# Antibody Fv design against the ribosomal processing cysteine protease Prp

The target is the ribosomal processing cysteine protease Prp from a Clostridiales bacterium: MVKVIIFTNRGILRGFSISGHAGSAAAGKDIVCAAVSSAAYLVANTITDVIGIKAQPKVDEATMCLKLTKEKSIKAQVILKGFALHIKELEKAHPKNIKVIYGGVKNA

The starting Fv, with its heavy chain (HC) and light chain (LC) each numbered sequentially: VH: QVQLQESGPGLVKPSETLSVTCTVSGGSISSSGAVWGWIRQPPGKGLEWIGSISINGFANYNPSLKSRVTISVDTSKNQFSLKLSSVTAADTAVYYCARTRFSASAALFPFAPSGFVHWGQGTLVTVSS VL: DIQMTQSPSTLSASVGDSVTITCRASQSIDDFLAWYQQKPGKAPKLLIYKASKLESGVPSRFSGSGSGTEFTLTISSLQPDDFATYYCQQHSWKTYTFGQGTKLEIK

Modelled complex:
């Protein structure tokens, strides 16, 4: 199960948190994990290196977390909305493997 | 055992290109979840990360060196290389190659950096006329 | 970019002492921090990763703590083999930044 939390505050998307299984059999062949992780890297790289927002995505083997300040998130709404749409469609296609949750980010 | 060994020119003239190669043995440079890095240390000074590369082709460079640095991989020789252009005396250093801790094969994010655990012994490159 | 500042630059201590070395990040790096030991003429050796996780084969007298911007390496009951230079290094996103080093000398 891959859990995706999309951070939102008053309709503004502020980032995401992704966590999932590691060490499961056939995980290297898991098309769902590959699809989610590829989308996450696309969004994080676009924010930091294409838009040029100073941000520090936090990545370990099982998680990726990106939180933006309110001011920075305004500049990233298009890519974040695209991510939210994409992950929701992946959830529809793989409801047993992906869970998408909208959650509030604490004051940052 | 994974083992890394640097080989370099020893001496490079100012304005030329410094080139160092890391040969990997006891493991494949194509290993999933590995990040391969170059770190240097001027004599008597601290460590400076130069850059790194994953086998999937993403190179990242120290911003202070980015305009002069290229890192490349030769999978057929099990090697990765550093080129640093337009060198000056300030580029005199011991050059180390290194590899990060190995990521689990089932990792959701297999290229997550975690620290350099395998290091070569280093090779001194002197920039002098 | 993220700057890493170590303190002190040099630390004198005796065998049997406990010492603490501090590393500060210019912005939050959560727990994505490593500690290295380096002896003269040798490559650095990874001691700790993810701020507090001990690398295999490293003696338990080494410990790390901290998150966010403040981190410490503690060496309890110093042994003669522990006199070396220590580096912190952030590894949070795409880049690796070393601190300037702390030389631990025998008193």

All structures and binding effects described here are computed, not measured.

## Trial 1: HC S103H, A104V and F109T

HC S103 rests against target E61, which HC A104 only grazes. HC F109 sits between the target's helix (S37, Y41) and strands (I18, V59, T63, M64), and also touches E61 and A62.

The trio comes out far behind in the prediction. HC H103 still meets target E61, but HC V104 has no stable contact. HC T109 hydrogen-bonds to the backbone of target D60 and E61 while losing I18, S37 and Y41. Threonine is probably too short to span this largely hydrophobic pocket, although its effect is not isolated.

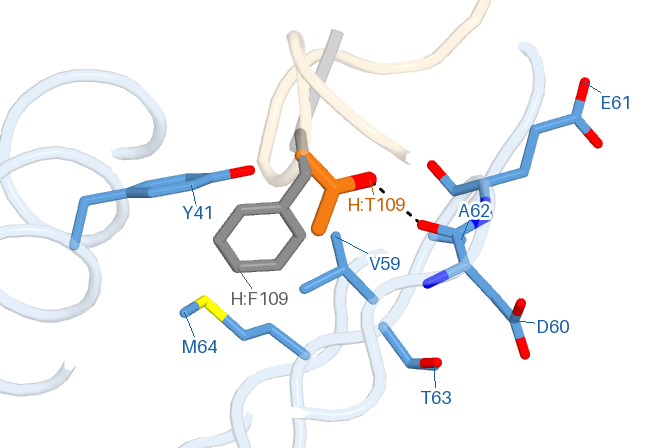
HC F109T with target Y41 and V59 through M64, showing the old side chain in gray, the new one in orange and target residues in blue. Each close-up shows one of several predicted models, with close polar atoms joined by dashes; a bond that most other predictions lack is treated as absent in the text.

## Trial 2: HC F102Y

HC F102, in CDR-H3, only brushes target E61.

The mutation is predicted to be tolerated, and the starting design remains the baseline. Tyrosine is just as peripheral, so its hydroxyl apparently finds no useful partner.

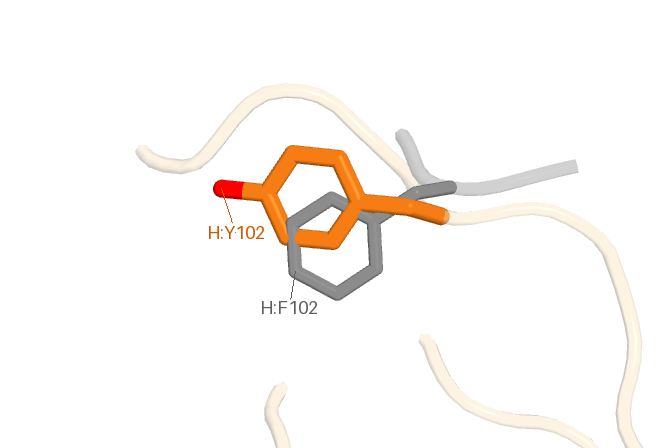
HC F102Y, with no target residue near enough to draw.

## Trial 3: HC S105I with LC S28E and F32V

HC S105 has no lasting target contact. In CDR-L1, LC S28 grazes target K58, and LC F32 lies against K58 and V59.

The modelled interface deteriorates. HC I105 gains nothing, LC E28 only skims target Q56, and LC V32 loses touch with the target. Valine may be too short to reach the strand, though the other mutations could contribute.

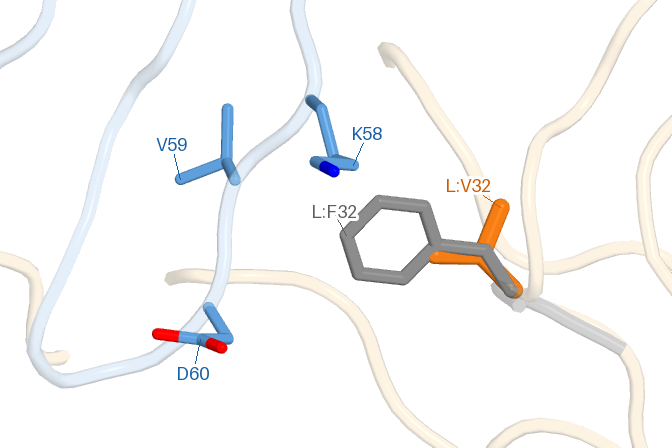
LC F32V beside target K58, V59 and D60.

## Trial 4: HC A106G

HC A106 leans on A22 and G23 in a target loop.

Glycine is predicted to boost binding, and this design becomes the baseline. HC G106 holds no steady contact, while LC W93 picks up target M64 and HC L108 lets go of target A62. These shifts do not clearly explain the gain. Removing the methyl group may let CDR-H3 settle more comfortably beside the loop.

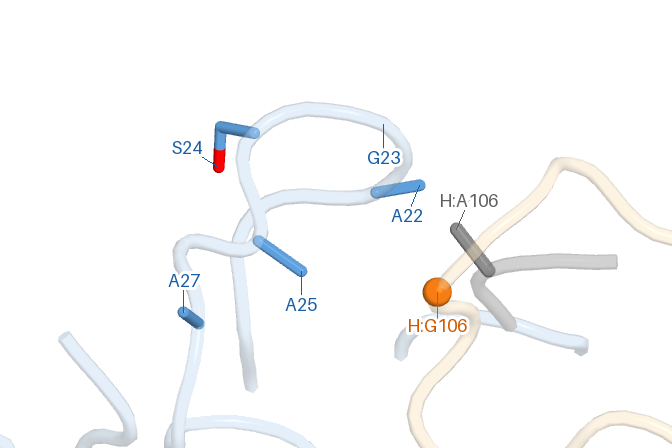
HC A106G near target A22 through A25 and A27.

## Trial 5: HC S103R with LC Q27S and I29E

HC S103 contacts target E61. LC Q27 and I29 lie just within reach of target Q56 and K58, respectively.

The combination is computed to be strongly unfavorable. HC R103 touches target E61 without forming a salt bridge, and LC S27 makes no stable contact. LC E29 pairs with target K58, but LC D30 loses its own bridge to that lysine, and HC A104 loses a backbone hydrogen bond to target E61. The added charges thus seem only to rearrange existing interactions. LC position 29 also usually anchors CDR-L1, a role glutamate suits poorly.

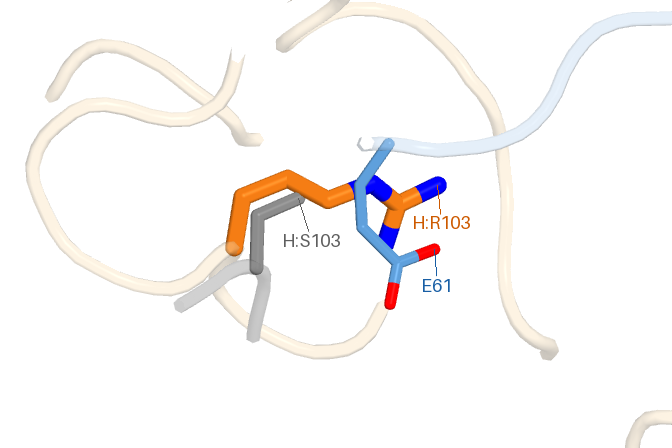
HC S103R next to target E61.

## Trial 6: HC S103W and F109Y with LC D30L

HC S103 sits against target E61, HC F109 fills the pocket between helix and strands, and LC D30 forms a salt bridge with target K58.

This set is predicted to be severely damaging. The complex cannot be placed reliably, so its contacts are unknown. Added bulk in CDR-H3 and the loss of a charge pair are both plausible causes.

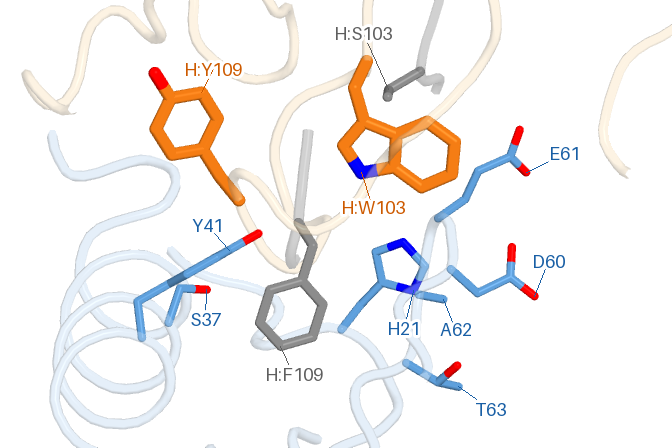
HC F109Y and S103W with target H21, S37, Y41 and D60 through T63.

## Trial 7: HC F102E and A104S with LC S92T

HC F102 is marginal to target E61, while HC A104 hydrogen-bonds to it through the backbone. LC S92, in CDR-L3, hydrogen-bonds to target Q56 and pairs backbone to backbone with V59.

The modelled interface improves, and all three mutations enter the baseline. HC S104 adds a side-chain hydrogen bond to target E61. LC T92 keeps the serine's bonds and also rests on target K58, while HC E102 stays clear of the target. The new hydroxyl and methyl group plausibly reinforce existing contacts, but neither is tested alone.

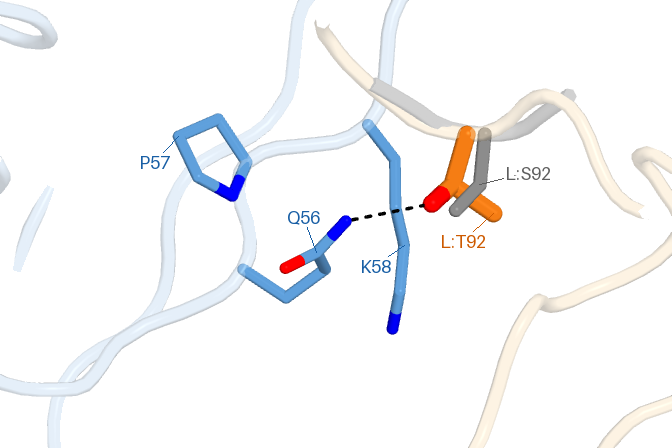
LC S92T alongside target Q56, P57 and K58.

## Trial 8: HC S104K and L108Q with LC T92Q

HC S104 hydrogen-bonds to target E61, and HC L108 nestles against target V2, S19 and C33. LC T92 engages target Q56, K58 and V59.

Together these are predicted to diminish binding sharply. HC K104 hardly reaches target E61, despite its opposite charge. HC Q108 trades target S19 and C33 for I18 and A62, and LC Q92 merely touches target Q56, its hydrogen bonds gone. The long polar side chains probably fit poorly where compact hydroxyls and a hydrophobic leucine sat.

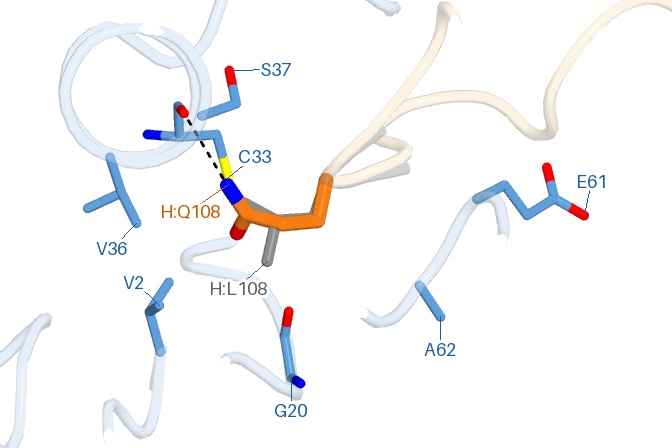
HC L108Q among target V2, G20, C33, V36, S37, E61 and A62.

## Trial 9: HC I29V, F111Y and S114G

HC I29 is in CDR-H1, and HC F111 and S114 are in CDR-H3. None contacts the target consistently.

The variant comes out behind in the prediction. HC Y111 grazes target Y41, and the other new residues remain out of contact. LC W93 exchanges target M64 for T48, and HC G106 loses a backbone hydrogen bond to target A22. An indirect change in loop shape is possible, but the cause is unclear.

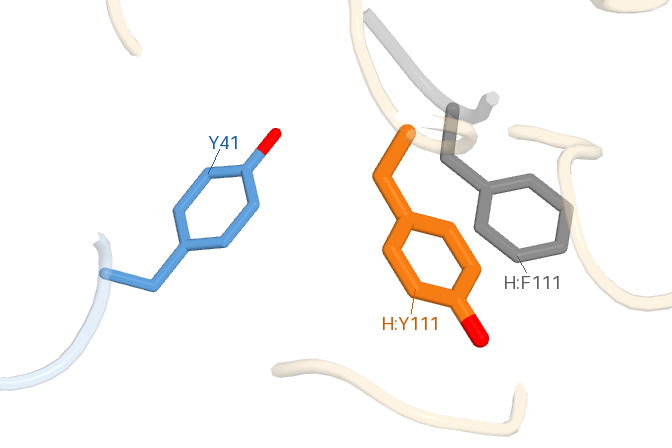
HC F111Y near target Y41.

## Trial 10: HC F111N

The ring of HC F111 has no steady partner on the target.

Asparagine comes out level in the prediction and is not adopted here. It only skims target Y41, which suggests that this position needs no aromatic group.

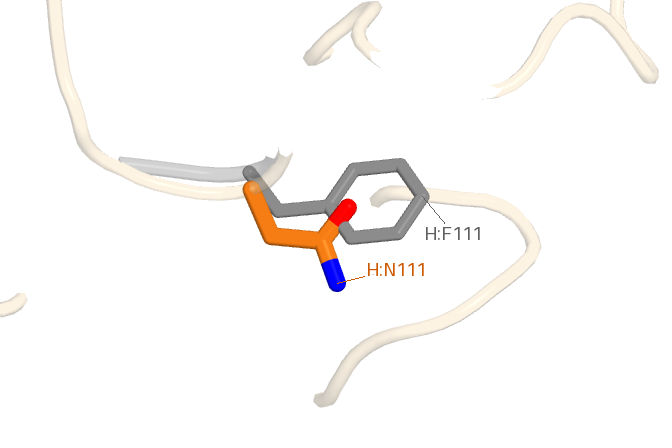
HC F111N, with no target residue within drawing distance.

## Trial 11: HC I29V, F111N and G115P

HC I29, F111 and G115 all lack stable contact with the target.

This combination is predicted to be advantageous and becomes the baseline. The new residues make no steady contacts either, so direct interactions do not explain the result. Proline could stiffen the base of CDR-H3 in a useful shape. That remains a guess, since HC G115P is never tried alone, although HC F111N is neutral by itself and HC I29V also appears in the unfavorable trial 9.

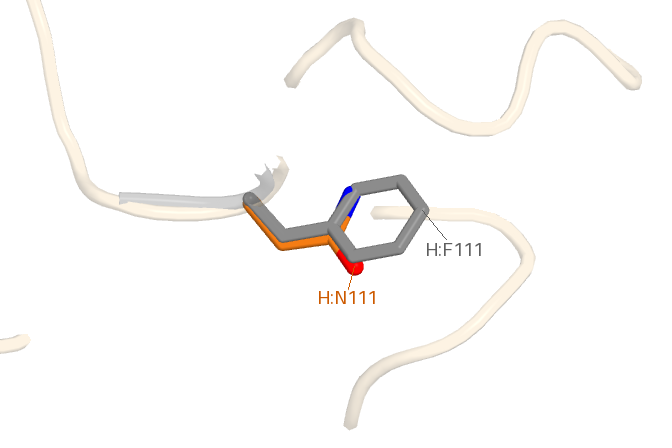
HC F111N, with no target residue close enough to show.

## Trial 12: HC F109Y

HC F109 reaches target I18 in the pocket lined by S37, Y41, V59 and M64, and its backbone pairs with E61.

This single mutation is computed to be highly unfavorable. Tyrosine keeps the backbone bond and most neighbors, but loses target I18 and touches D60. The pocket probably lacks the room or a polar partner for the hydroxyl. Taken with the threonine in trial 1, this points to a need for a large, wholly nonpolar side chain.

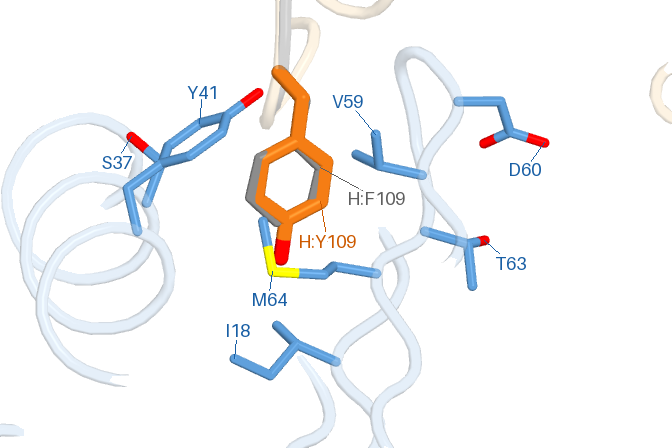
HC F109Y surrounded by target I18, S37, Y41, V59, D60, T63 and M64.

## Trial 13: HC L108I and A112N with LC W93V

HC L108 contacts target V2, S19 and C33, and HC A112 lies on target V59 and D60. LC W93 spreads across target Y41, A44, P57, V59 and M64.

The modelled interface deteriorates markedly. HC I108 keeps its neighbors and adds target I18, G20 and H21, while HC N112 swaps target V59 for E61. LC V93 touches only target Q56. Losing the tryptophan's broad hydrophobic cover is the likeliest cause, though the mutations are not separated.

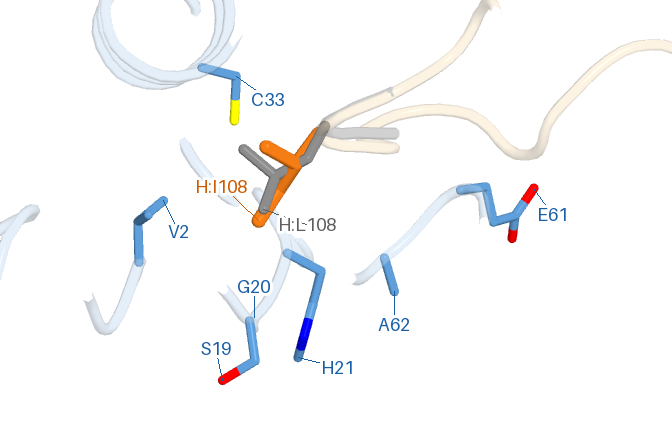
HC L108I with target V2, S19, G20, H21, C33, E61 and A62.

## Trial 14: LC F32K

LC F32 lies along target K58, V59 and D60.

Lysine is predicted to leave binding about the same, so the baseline stands. LC K32 forms a salt bridge with target D60, but LC K50 loses its bridge to that aspartate. LC S28 gains a hydrogen bond to target K58 as LC T92 loses one to target Q56. The exchanges appear to cancel.

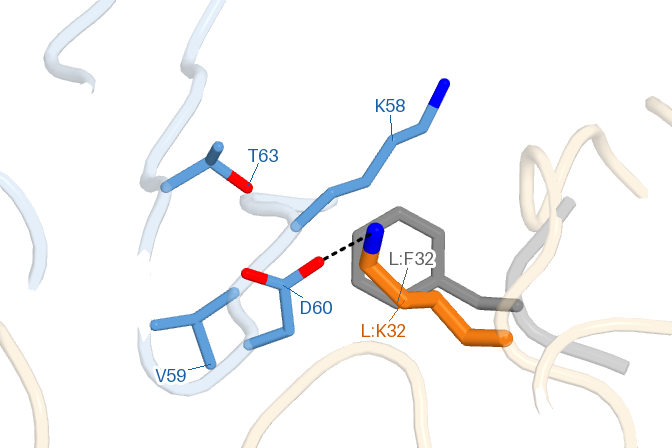
LC F32K beside target K58, V59, D60 and T63.

## Trial 15: HC L108A

The side chain of HC L108 meets target V2, S19 and C33, while its backbone bonds to E61.

Alanine is predicted to diminish binding and is not kept. The backbone bond survives, but the side-chain contacts vanish, suggesting that leucine's nonpolar bulk matters in its own right.

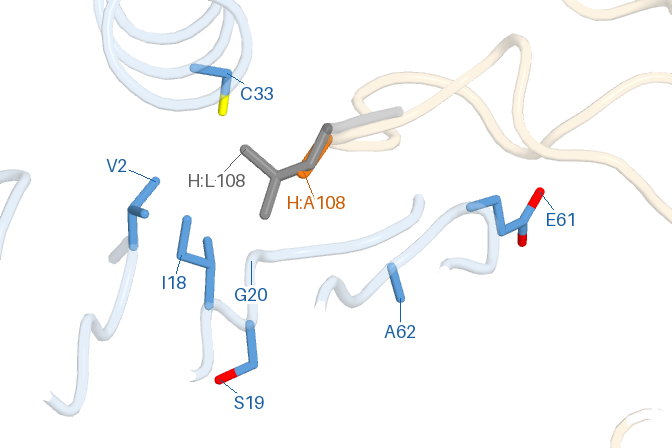
HC L108A facing target V2, I18, S19, G20, C33, E61 and A62.

## The resulting design

The best design comes from trial 11 and carries HC I29V, F102E, A104S, A106G, F111N and G115P with LC S92T. It comes out far ahead of the start in the prediction, with a confidently modelled interface.

Its sequence is: VH: QVQLQESGPGLVKPSETLSVTCTVSGGSVSSSGAVWGWIRQPPGKGLEWIGSISINGFANYNPSLKSRVTISVDTSKNQFSLKLSSVTAADTAVYYCARTRESSSGALFPNAPSPFVHWGQGTLVTVSS VL: DIQMTQSPSTLSASVGDSVTITCRASQSIDDFLAWYQQKPGKAPKLLIYKASKLESGVPSRFSGSGSGTEFTLTISSLQPDDFATYYCQQHTWKTYTFGQGTKLEIK

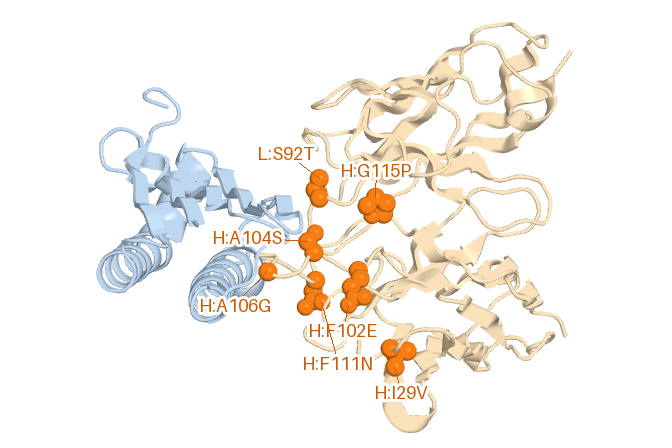
The whole final complex, with the target in pale blue, the binder in pale orange and side chains that differ from the start as orange spheres.

## What this target wants from a binder

The predictions favor a hydrophobic core: phenylalanine at HC 109 between the target's helix and strands, leucine at HC 108 against target C33, and probably tryptophan at LC 93 over target Y41 and V59.

Around that core, they favor small residues. Glycine suits HC 106, and the best design has serines at HC 103 and 104 beside target E61, plus threonine at LC 92 along target Q56 to V59. It also keeps salt bridges from LC D30, K50 and K94 to target K58, D60 and D49, respectively. HC 102 and 111 are permissive, and LC 32 accepts phenylalanine or lysine.

The predictions argue against adding a hydroxyl at HC 109 or trimming HC 108 to alanine. Every variant with a larger residue at HC 103 also fares poorly, though always alongside other mutations. A second charge aimed at target K58 or D60 tends to displace the existing salt bridge, with no predicted gain.